The target was an ankyrin repeat domain-containing protein from Legionellales.

Target sequence: MTLFPKAQRLEILLGQNFSSKTIFHAIAKYPENINNILSLLPEEHWLESFSTQDDAGNTVFHYAAQYPDSFGRILALLSNEQCLEMLKITNNSSSSVLSRVTDDDKNIEMISKRLPLFKIPPKASDRPPLQ

Starting minibinder sequence: MLKEFKELLSSILQQFSRGFALEMIDNMFSNEFEEKVEGKGYSKEELEEVFEEVLKEFKEAMPEEFRELFEEMVEEDKEEFIKYYKKKNQ

The predicted pose of the binder on its target:
């Protein structure tokens, strides 16, 4: 289902709005769309898209940390090295992706198995939601 | 040209869930607006005029059942949106 030209596809998928967000900053709220949207984006652009920071310095993973199912699905698409790099990215408030991970046993277990030397910080349940 | 844009928006609304599709179209709206105002030095009133112009274009291109919902979405952020572009183009 590739309903529009490849060039227009990239412009739509990689374009940043007035808050410097791409559509990927919203994807975690809509997990049913993950496969469809990624099928339209060549795989060589996936890491770039996931690492794009908006005006608050947030990547897709900063928002996805609040949606455990989406977080796990998106993170599973990455190699162990890529996961480490994404988990360490900090926003403009110096919050890393990892510091915003909900206490979801499945995602924490996956991270612990894939990245055994990586320390998982205390639960961040008292942090305000991202906008 | 309108026919092709209508087909594109309908395709997005059919291919993705309603909420996500509308977020994609909202991003397209923002990009179209920016293209029309970038480097122009428009007043607040002129920026609001362009906002309504682009909103009309997008509403006319989308299926009728989505028009009100989309308008509510973009209008919710209109003041912040206009303020951002007013500052950016000074």
């Amino acid at each position: 289902m590739t309903l529009f030209p490849k060039a227009q596809r990239l412009e739509i998928l990689l374009g940043q709005n007035f808050s410097s967000k791409t559509i990927f900053h919203a994807i975690a709220k809509y997990p049913e769309n993950i496969n469809n949207i990624l099928s339209l984006l060549p795989e060589e652009h996936w890491l770039e898209s996931f690492s794009t920071q908006d005006d608050a310095g947030n990547t897709v993973f900063h928002y996805a940390a609040q949606y455990p199912d989406s977080f796990g699905r998106i993170l599973a698409l990455l190699s162990n090295e890529q996961c480490l790099e994404m988990l360490k990215i900090t926003n403009n408030s110096s919050s890393s992706v990892l510091s915003r991970v909900t206490d979801d046993d499945k995602n924490i277990e996956m991270i612990s198995k894939r990245l055994p030397l990586f320390k998982i910080p205390p639960k961040a349940s008292d942090r305000p939601p991202l906008q | 040209m309108l026919k092709e844009f209508k087909e594109l928006l309908s395709s997005i609304l059919q291919q993705f869930s309603r909420g996500f599709a509308l977020e994609m179209i909202d991003n397209m709206f923002s990009n179209e607006f920016e293209e029309k105002v970038e480097g122009k030095g428009y007043s607040k009133e002129e920026l609001e005029e362009v906002f309504e112009e682009v909103l009309k274009e997008f509403k006319e291109a989308m299926p009728e059942e989505f028009r009100e919902l989309f308008e509510e979405m973009v209008e919710e952020d209109k003041e912040e949106f206009i303020k951002y572009y007013k500052k950016k183009n000074q």

All structures and binding effects below were computed, and none has been tested by experiment.

## Design 1

Introduced into the binder, Leu8Arg, Glu23Ile, Asn31Glu and Asp77His gave a severely compromised predicted affinity. No reliable binding arrangement emerged. In the starting design, Leu8 on helix 1 had rested against the target's Phe4 and Ile12, an oily patch probably ill suited to arginine. Glu23 on helix 2 had hydrogen-bonded to target Tyr30, which an isoleucine side chain cannot do. The other two positions had only grazed the target.

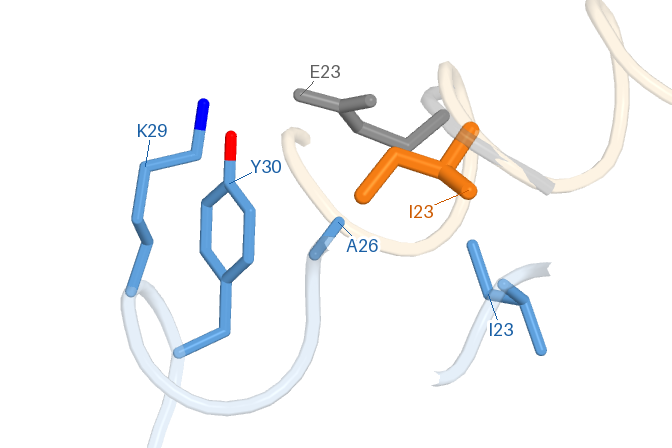
Glu23Ile overlaid on the earlier pose near target Ala26 and Tyr30, with the old side chain gray, the new one orange and target residues blue. Throughout, dashed lines are the polar contacts of just the one model drawn; a bond that most other predictions lack is treated as absent in the text.

## Design 2

For binding to the target, Phe16His with Tyr85Phe was predicted to be strongly detrimental. The binder could not be placed with confidence. Phe16, in the loop after helix 1, had lain against target Asn33, Asn36, Ile37 and Leu40, and the smaller, more polar histidine may have covered them poorly. Tyr85Phe, on helix 4, kept a ring for target Phe18 and seemed the milder change.

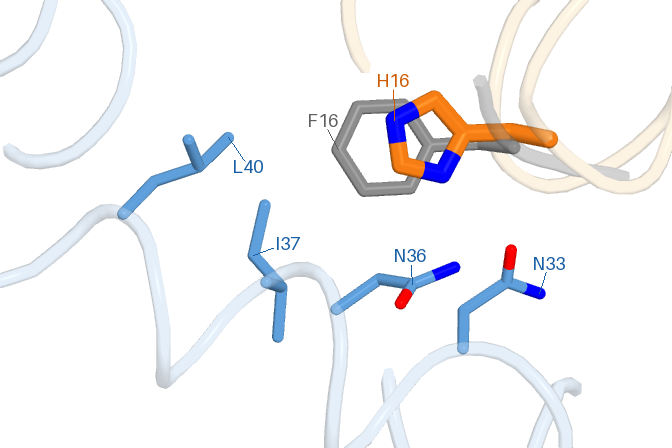
Phe16His overlaid on the earlier pose beside target Asn33, Asn36, Ile37 and Leu40.

## Design 3

The Glu7Asn, Tyr84His variant was modelled as beneficial and became the current lead. Position 7 had no stable contact before or after, and His84 on helix 4 leaned on target Phe18 as tyrosine had. A smaller ring was evidently acceptable there, but the contacts did not explain the gain.

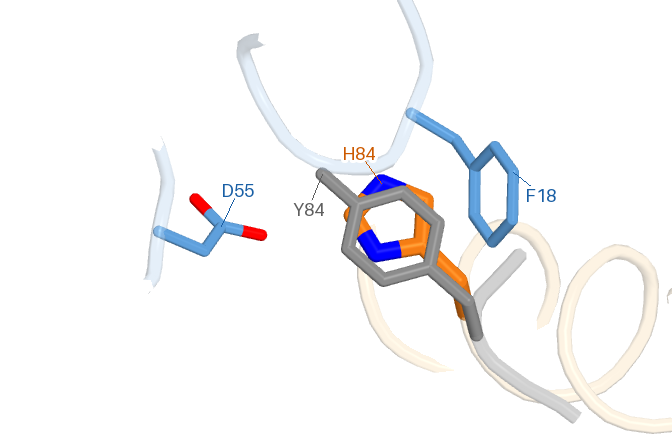
Tyr84His with target Phe18 and Asp55.

## Design 4

Predicted affinity after Gln15Arg and Ser30Asp stood about level with that of the current lead, so neither was kept. At the end of helix 1, Arg15 preserved glutamine's backbone hydrogen bond to target Asn36, added bonds to Asn36 and Ser39, and reached Leu3 and Leu40. Asp30 on helix 2 kept serine's bond to the backbone of target Phe18. The extra contacts brought no clear benefit, perhaps because polar groups must give up water to make them.

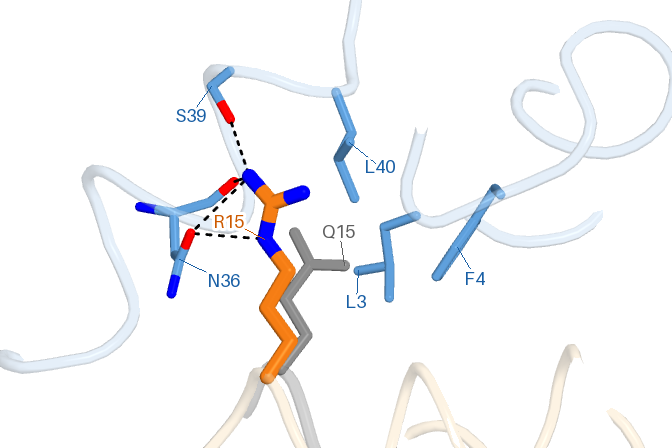
Gln15Arg among target Leu3, Asn36, Ser39 and Leu40.

## Design 5

The verdict on Phe20Asn with Glu23Trp was sharply reduced predicted binding. The complex was left unresolved. Phe20 on helix 2 had nestled among target Ile23, Ile27, Tyr30, Asn33 and Ile37, a largely hydrophobic site that asparagine would be unlikely to fill. Tryptophan also put considerable bulk where Glu23 had met target Tyr30.

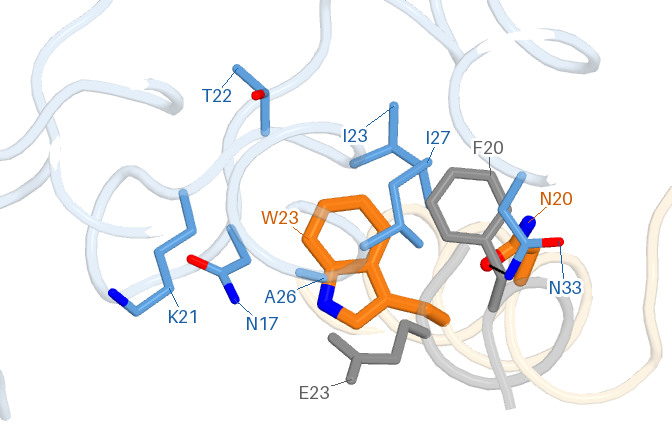
Phe20Asn and Glu23Trp near target Ile23, Ala26, Ile27 and Asn33.

## Design 6

Introduced together, Leu8Gly, Glu23Thr, Phe81Ala and Tyr85Asp greatly weakened the expected affinity. There was no dependable pose. Glycine removed the side chain covering target Phe4 and Ile12 and may have loosened helix 1, while threonine was probably too short to replace Glu23 at target Tyr30. Helix 4 also lost two rings that had flanked target Phe18.

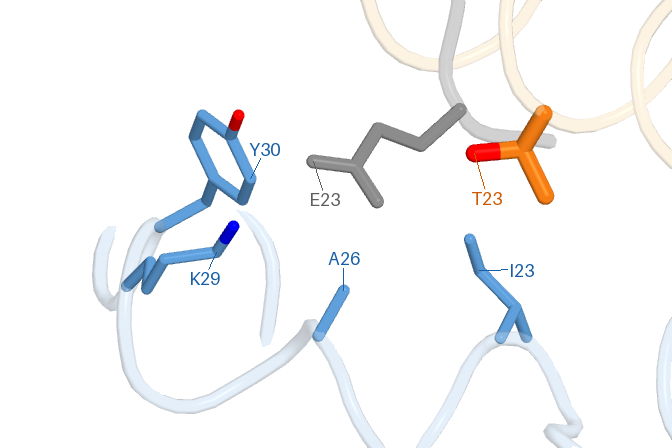
Glu23Thr overlaid on the earlier pose near target Ile23, Ala26 and Tyr30.

## Design 7

For target binding, the combination of Phe16His, Ser17Thr, Glu23Met and Glu80Lys was computed to be highly detrimental. Its placement was uncertain. Ser17, in the loop, had hydrogen-bonded to target Glu32 and Asn33; threonine retained a hydroxyl but added a methyl that might crowd them. Phe16 and Glu23 were replaced again and the charge beside target Phe18 was reversed, so no single cause stood out.

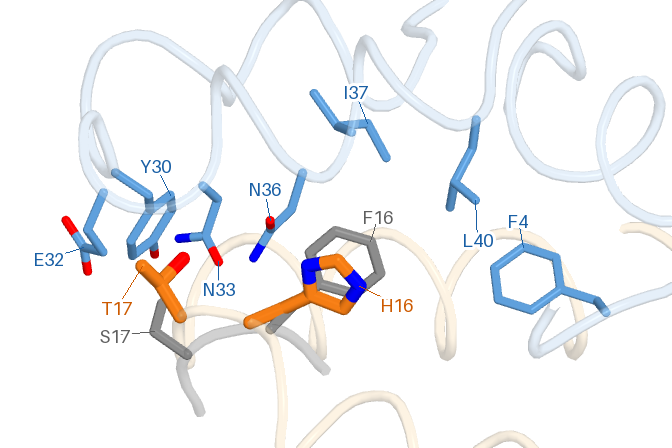
Phe16His and Ser17Thr overlaid on the earlier pose by target Glu32, Asn33, Asn36 and Ile37.

## Design 8

The variant carrying Ile12Val, Asp77Gly, Phe81Asp and His84Asn was judged very detrimental in the prediction. It found no convincing fit. Valine shortened a helix 1 side chain that had touched target Phe4. Probably more seriously, the rings at 81 and 84 gave way to small polar groups, offering target Phe18 little nonpolar surface.

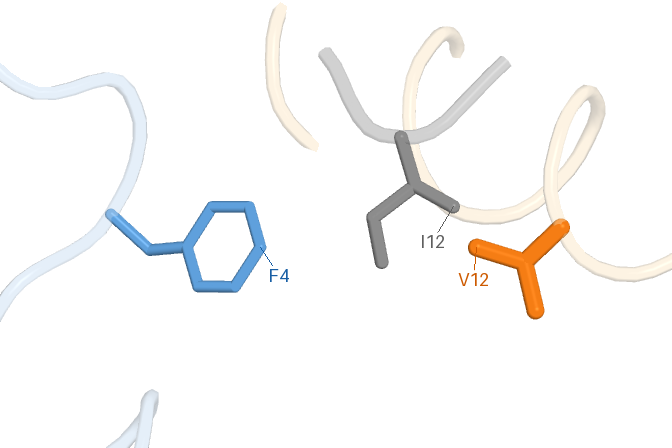
Ile12Val overlaid on the earlier pose next to target Phe4.

## Design 9

Modelled affinity after Ser17Asn, Gly19Glu, Asp77Glu and His84Met fell far below that of the current lead. The interface could not be reliably defined. Asparagine may have been too large to reproduce serine's bonds to target Glu32 and Asn33. Glutamate added bulk and charge at the start of helix 2, where Gly19 had skimmed target Tyr30. The two changes near target Phe18 could also have contributed.

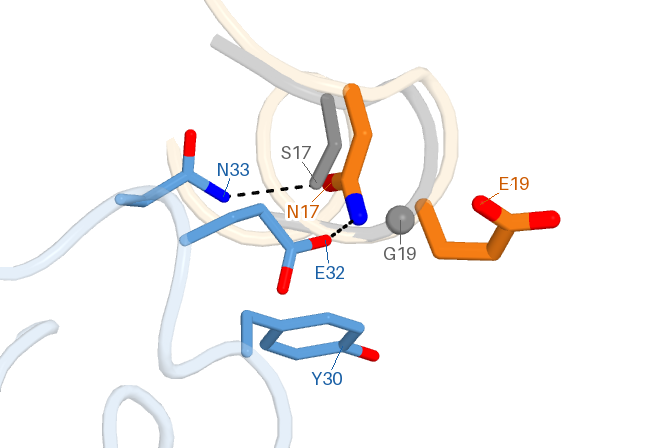
Ser17Asn and Gly19Glu by target Tyr30, Glu32 and Asn33.

## Design 10

The computed verdict on Phe16Ala with Phe20Tyr was much reduced binding. No trustworthy complex resulted. Both phenylalanines had pressed on target Asn33 and Ile37. Alanine removed one ring, and tyrosine brought a hydroxyl into the other's mostly nonpolar surroundings; either could have been costly.

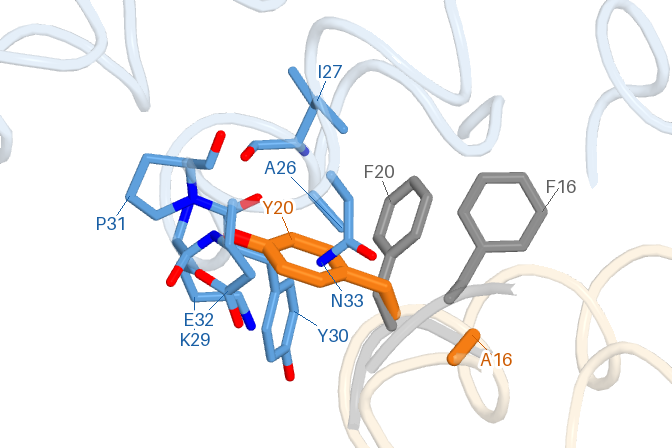
Phe20Tyr and Phe16Ala overlaid on the earlier pose near target Ile27, Tyr30 and Asn33.

## Design 11

Placed in the binder, Glu23Gln and Asn27Leu left its predicted affinity badly compromised. The binding mode was indeterminate. Asn27 on helix 2 had hydrogen-bonded to target Asn17 and the backbone of Lys21, bonds unavailable to leucine. Glutamine kept the shape of Glu23 but lost its charge, possibly weakening the bond to target Tyr30. This design could not separate the two effects.

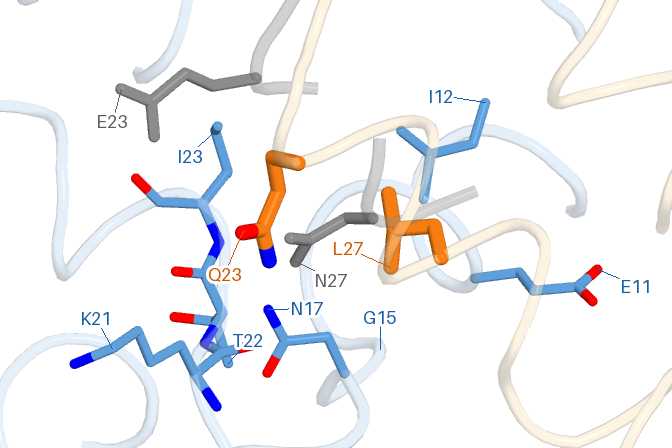
Asn27Leu and Glu23Gln overlaid on the earlier pose near target Ile12, Asn17, Lys21 and Ile23.

## Design 12

For binding, the set of Gln15Arg, Asn31Arg, Glu35Arg and Leu69Gly was predicted to be beneficial, and all four entered the current lead. Arg15 again bonded to target Asn36 and Ser39. On helix 2, where Asn31 had hardly reached the target, the longer Arg31 formed a salt bridge with its Glu11, touched Gly15 and bonded to the Gln16 backbone. Positions 35 and 69 made no lasting contact. Since Gln15Arg had brought no gain in design 4, Arg31 was a plausible, though unisolated, contributor.

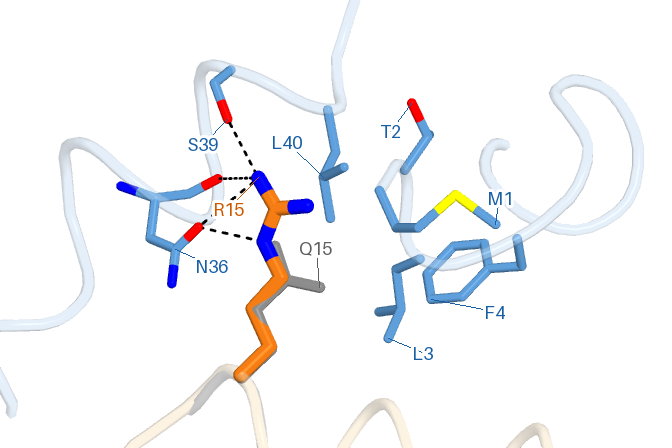
Gln15Arg with target Leu3, Asn36, Ser39 and Leu40.

## Design 13

The Phe16Asp, Tyr85Gln variant was modelled as strongly detrimental. The binder shifted on the target. Asp16 made only a backbone hydrogen bond to target Asn33, giving up phenylalanine's packing, and Gln85 lost hold of target Phe18. Binder Arg15 also lost its bonds to target Asn36. New helix 1 contacts with target Gln8, Ile12 and Leu13 apparently could not replace the two rings.

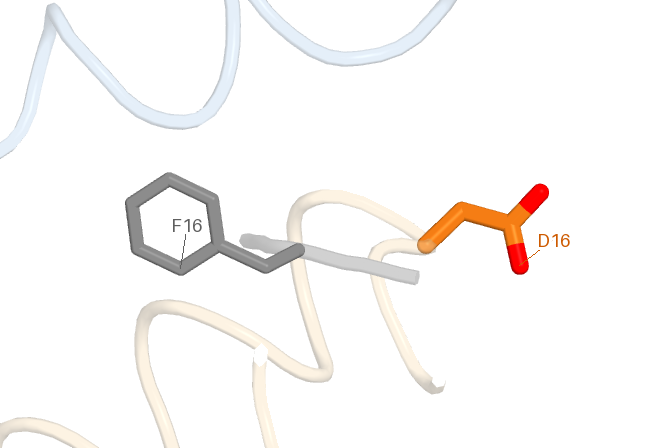
Phe16Asp with the old binder overlaid on the new pose, and no target residue near enough to draw.

## Design 14

Expected affinity after Ser11Trp, Glu23Tyr, Met28Glu and Phe81Val stood far below that of the current lead. Trp11 on helix 1 traded target Leu3 for Phe4, Arg9 and Leu40, and Val81 still touched target Phe18. Tyr23 left target Tyr30 for Ile23 and the Thr22 backbone, while retaining Ala26. On helix 2, Glu28 scarcely reached target Ile12, which methionine had covered, and a charge probably suited that hydrophobic neighbor poorly.

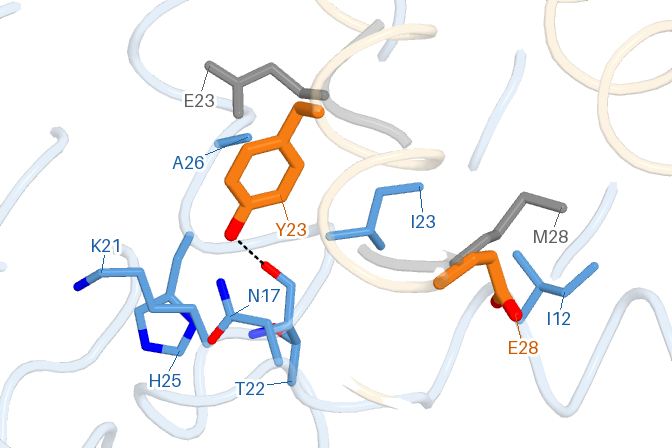
Glu23Tyr and Met28Glu near target Ile12, Thr22, Ile23 and Ala26.

## Design 15

The verdict on Met1Pro with Leu9Val was essentially unchanged predicted binding, and neither was adopted. The N-terminal residue and position 9 on helix 1 had no persistent target contact in either form, which likely explained the tolerance.

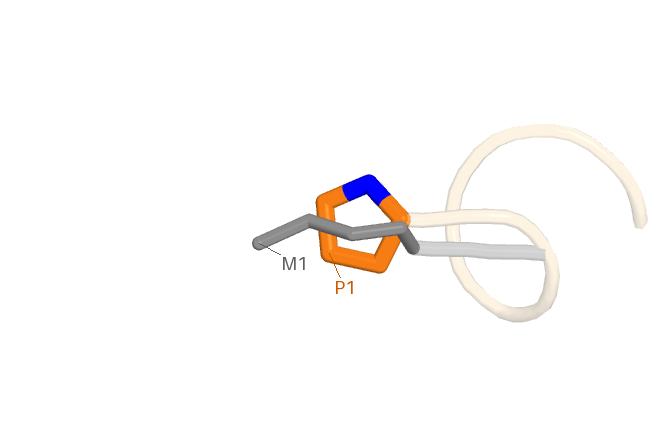
Met1Pro, with no target residue near enough to draw.

## Design 16

Introduced into the binder, Arg15Asn and Arg18Lys roughly conserved the computed affinity, and the current lead was retained. Asn15 merely brushed target Leu3 and Asn36, while position 18 stayed off the interface. Arginine's bonds to target Asn36 and Ser39 thus looked dispensable, consistent with design 4, although a new salt bridge from binder Arg35 to target Glu11 may have compensated.

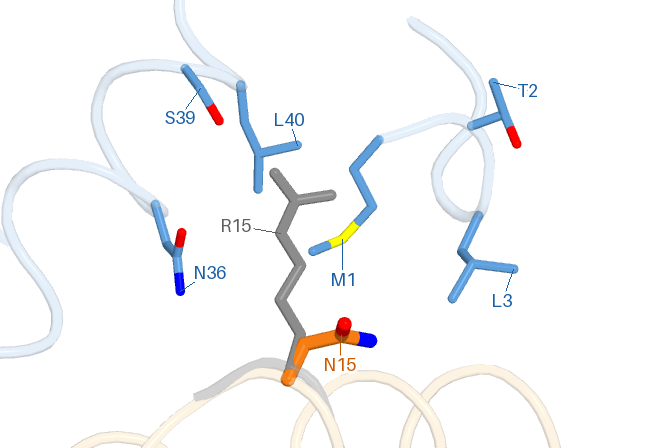
Arg15Asn near target Leu3, Asn36, Ser39 and Leu40.

## Design 17

For binding to the target, Ser10Asn, Asn27Leu, Ser30Asp and Phe81Met were jointly predicted to be beneficial, and this design became the current lead. Leu27 exchanged a hydrogen bond to the backbone of target Gly15 for packing against Ile12, Gly15, Asn17 and Ile23. Asp30 kept the bond to the target's Phe18 backbone, Met81 kept contact with that residue, and Asn10 stayed clear of the target. Binder Asp77 and His84 gained contacts with Phe18, while Arg31 lost its salt bridge.

Added hydrophobic cover by Leu27 may have helped, though it was not tested alone. Its acceptance here pointed to Glu23Gln as the likelier problem in design 11, albeit in a different background.

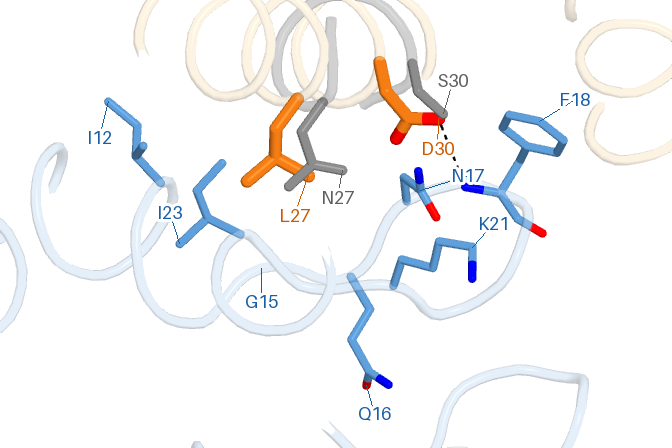
Asn27Leu and Ser30Asp among target Ile12, Gly15, Asn17, Phe18 and Ile23.

## Design 18

The variant with Ser17Ala, Glu23Trp, Met28Val and Glu80Gln was computed to be severely detrimental. No credible pose was obtained. Alanine lacked the hydroxyl that had bonded to target Glu32 and Asn33, tryptophan may have crowded target Ala26 and Tyr30, and valine offered less reach toward target Ile12. Glu80 had been only marginally in contact.

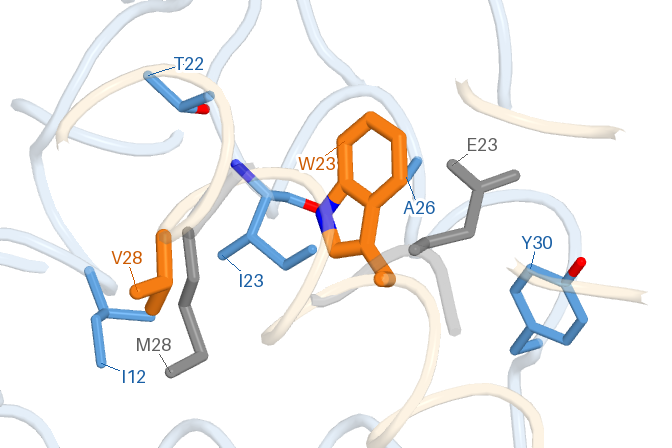
Glu23Trp and Met28Val overlaid on the earlier pose near target Ile12, Ala26 and Tyr30.

## What the predictions favored

Design 17 was the best overall, with a confidently modelled interface and far better predicted binding than the start. It carried the substitutions from designs 3, 12 and 17.

Final sequence: MLKEFKNLLNSILQRFSRGFALEMIDLMFDREFERKVEGKGYSKEELEEVFEEVLKEFKEAMPEEFREGFEEMVEEDKEEMIKHYKKKNQ

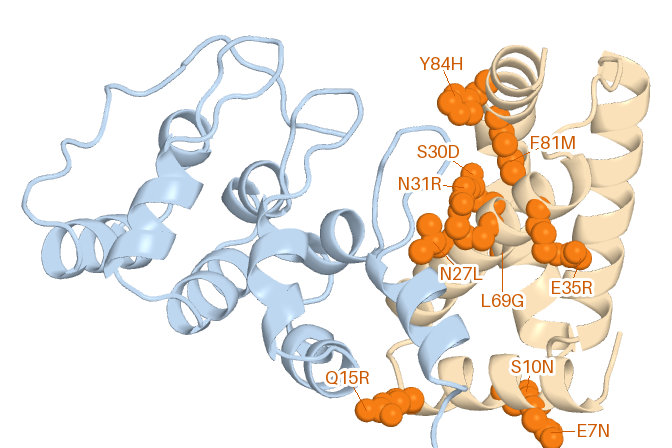
The final complex, with the target pale blue, the binder pale orange and side chains that differ from the start as orange spheres.

The predictions favored a hydrophobic center: binder Phe16 and Phe20 over the target surface around Ile37, Leu27 and Met28 against target Ile12, and Leu8 against target Phe4. Target Phe18 was best served by rings or a long nonpolar chain, namely binder Met81, His84 and Tyr85. Around these, the models favored a small hydroxyl at 17 for target Glu32 and Asn33, glutamate at 23 beside target Tyr30, serine or aspartate at 30 for the target's Phe18 backbone, and possibly arginine at 31 for its Gln16 backbone. Position 15 accepted several polar side chains.

The predictions argued against shrinking or charging the hydrophobic contacts. Every design that replaced Phe16, Ser17, Phe20 or Glu23 was predicted to bind far worse, although each carried other substitutions too, so the individual costs remained uncertain.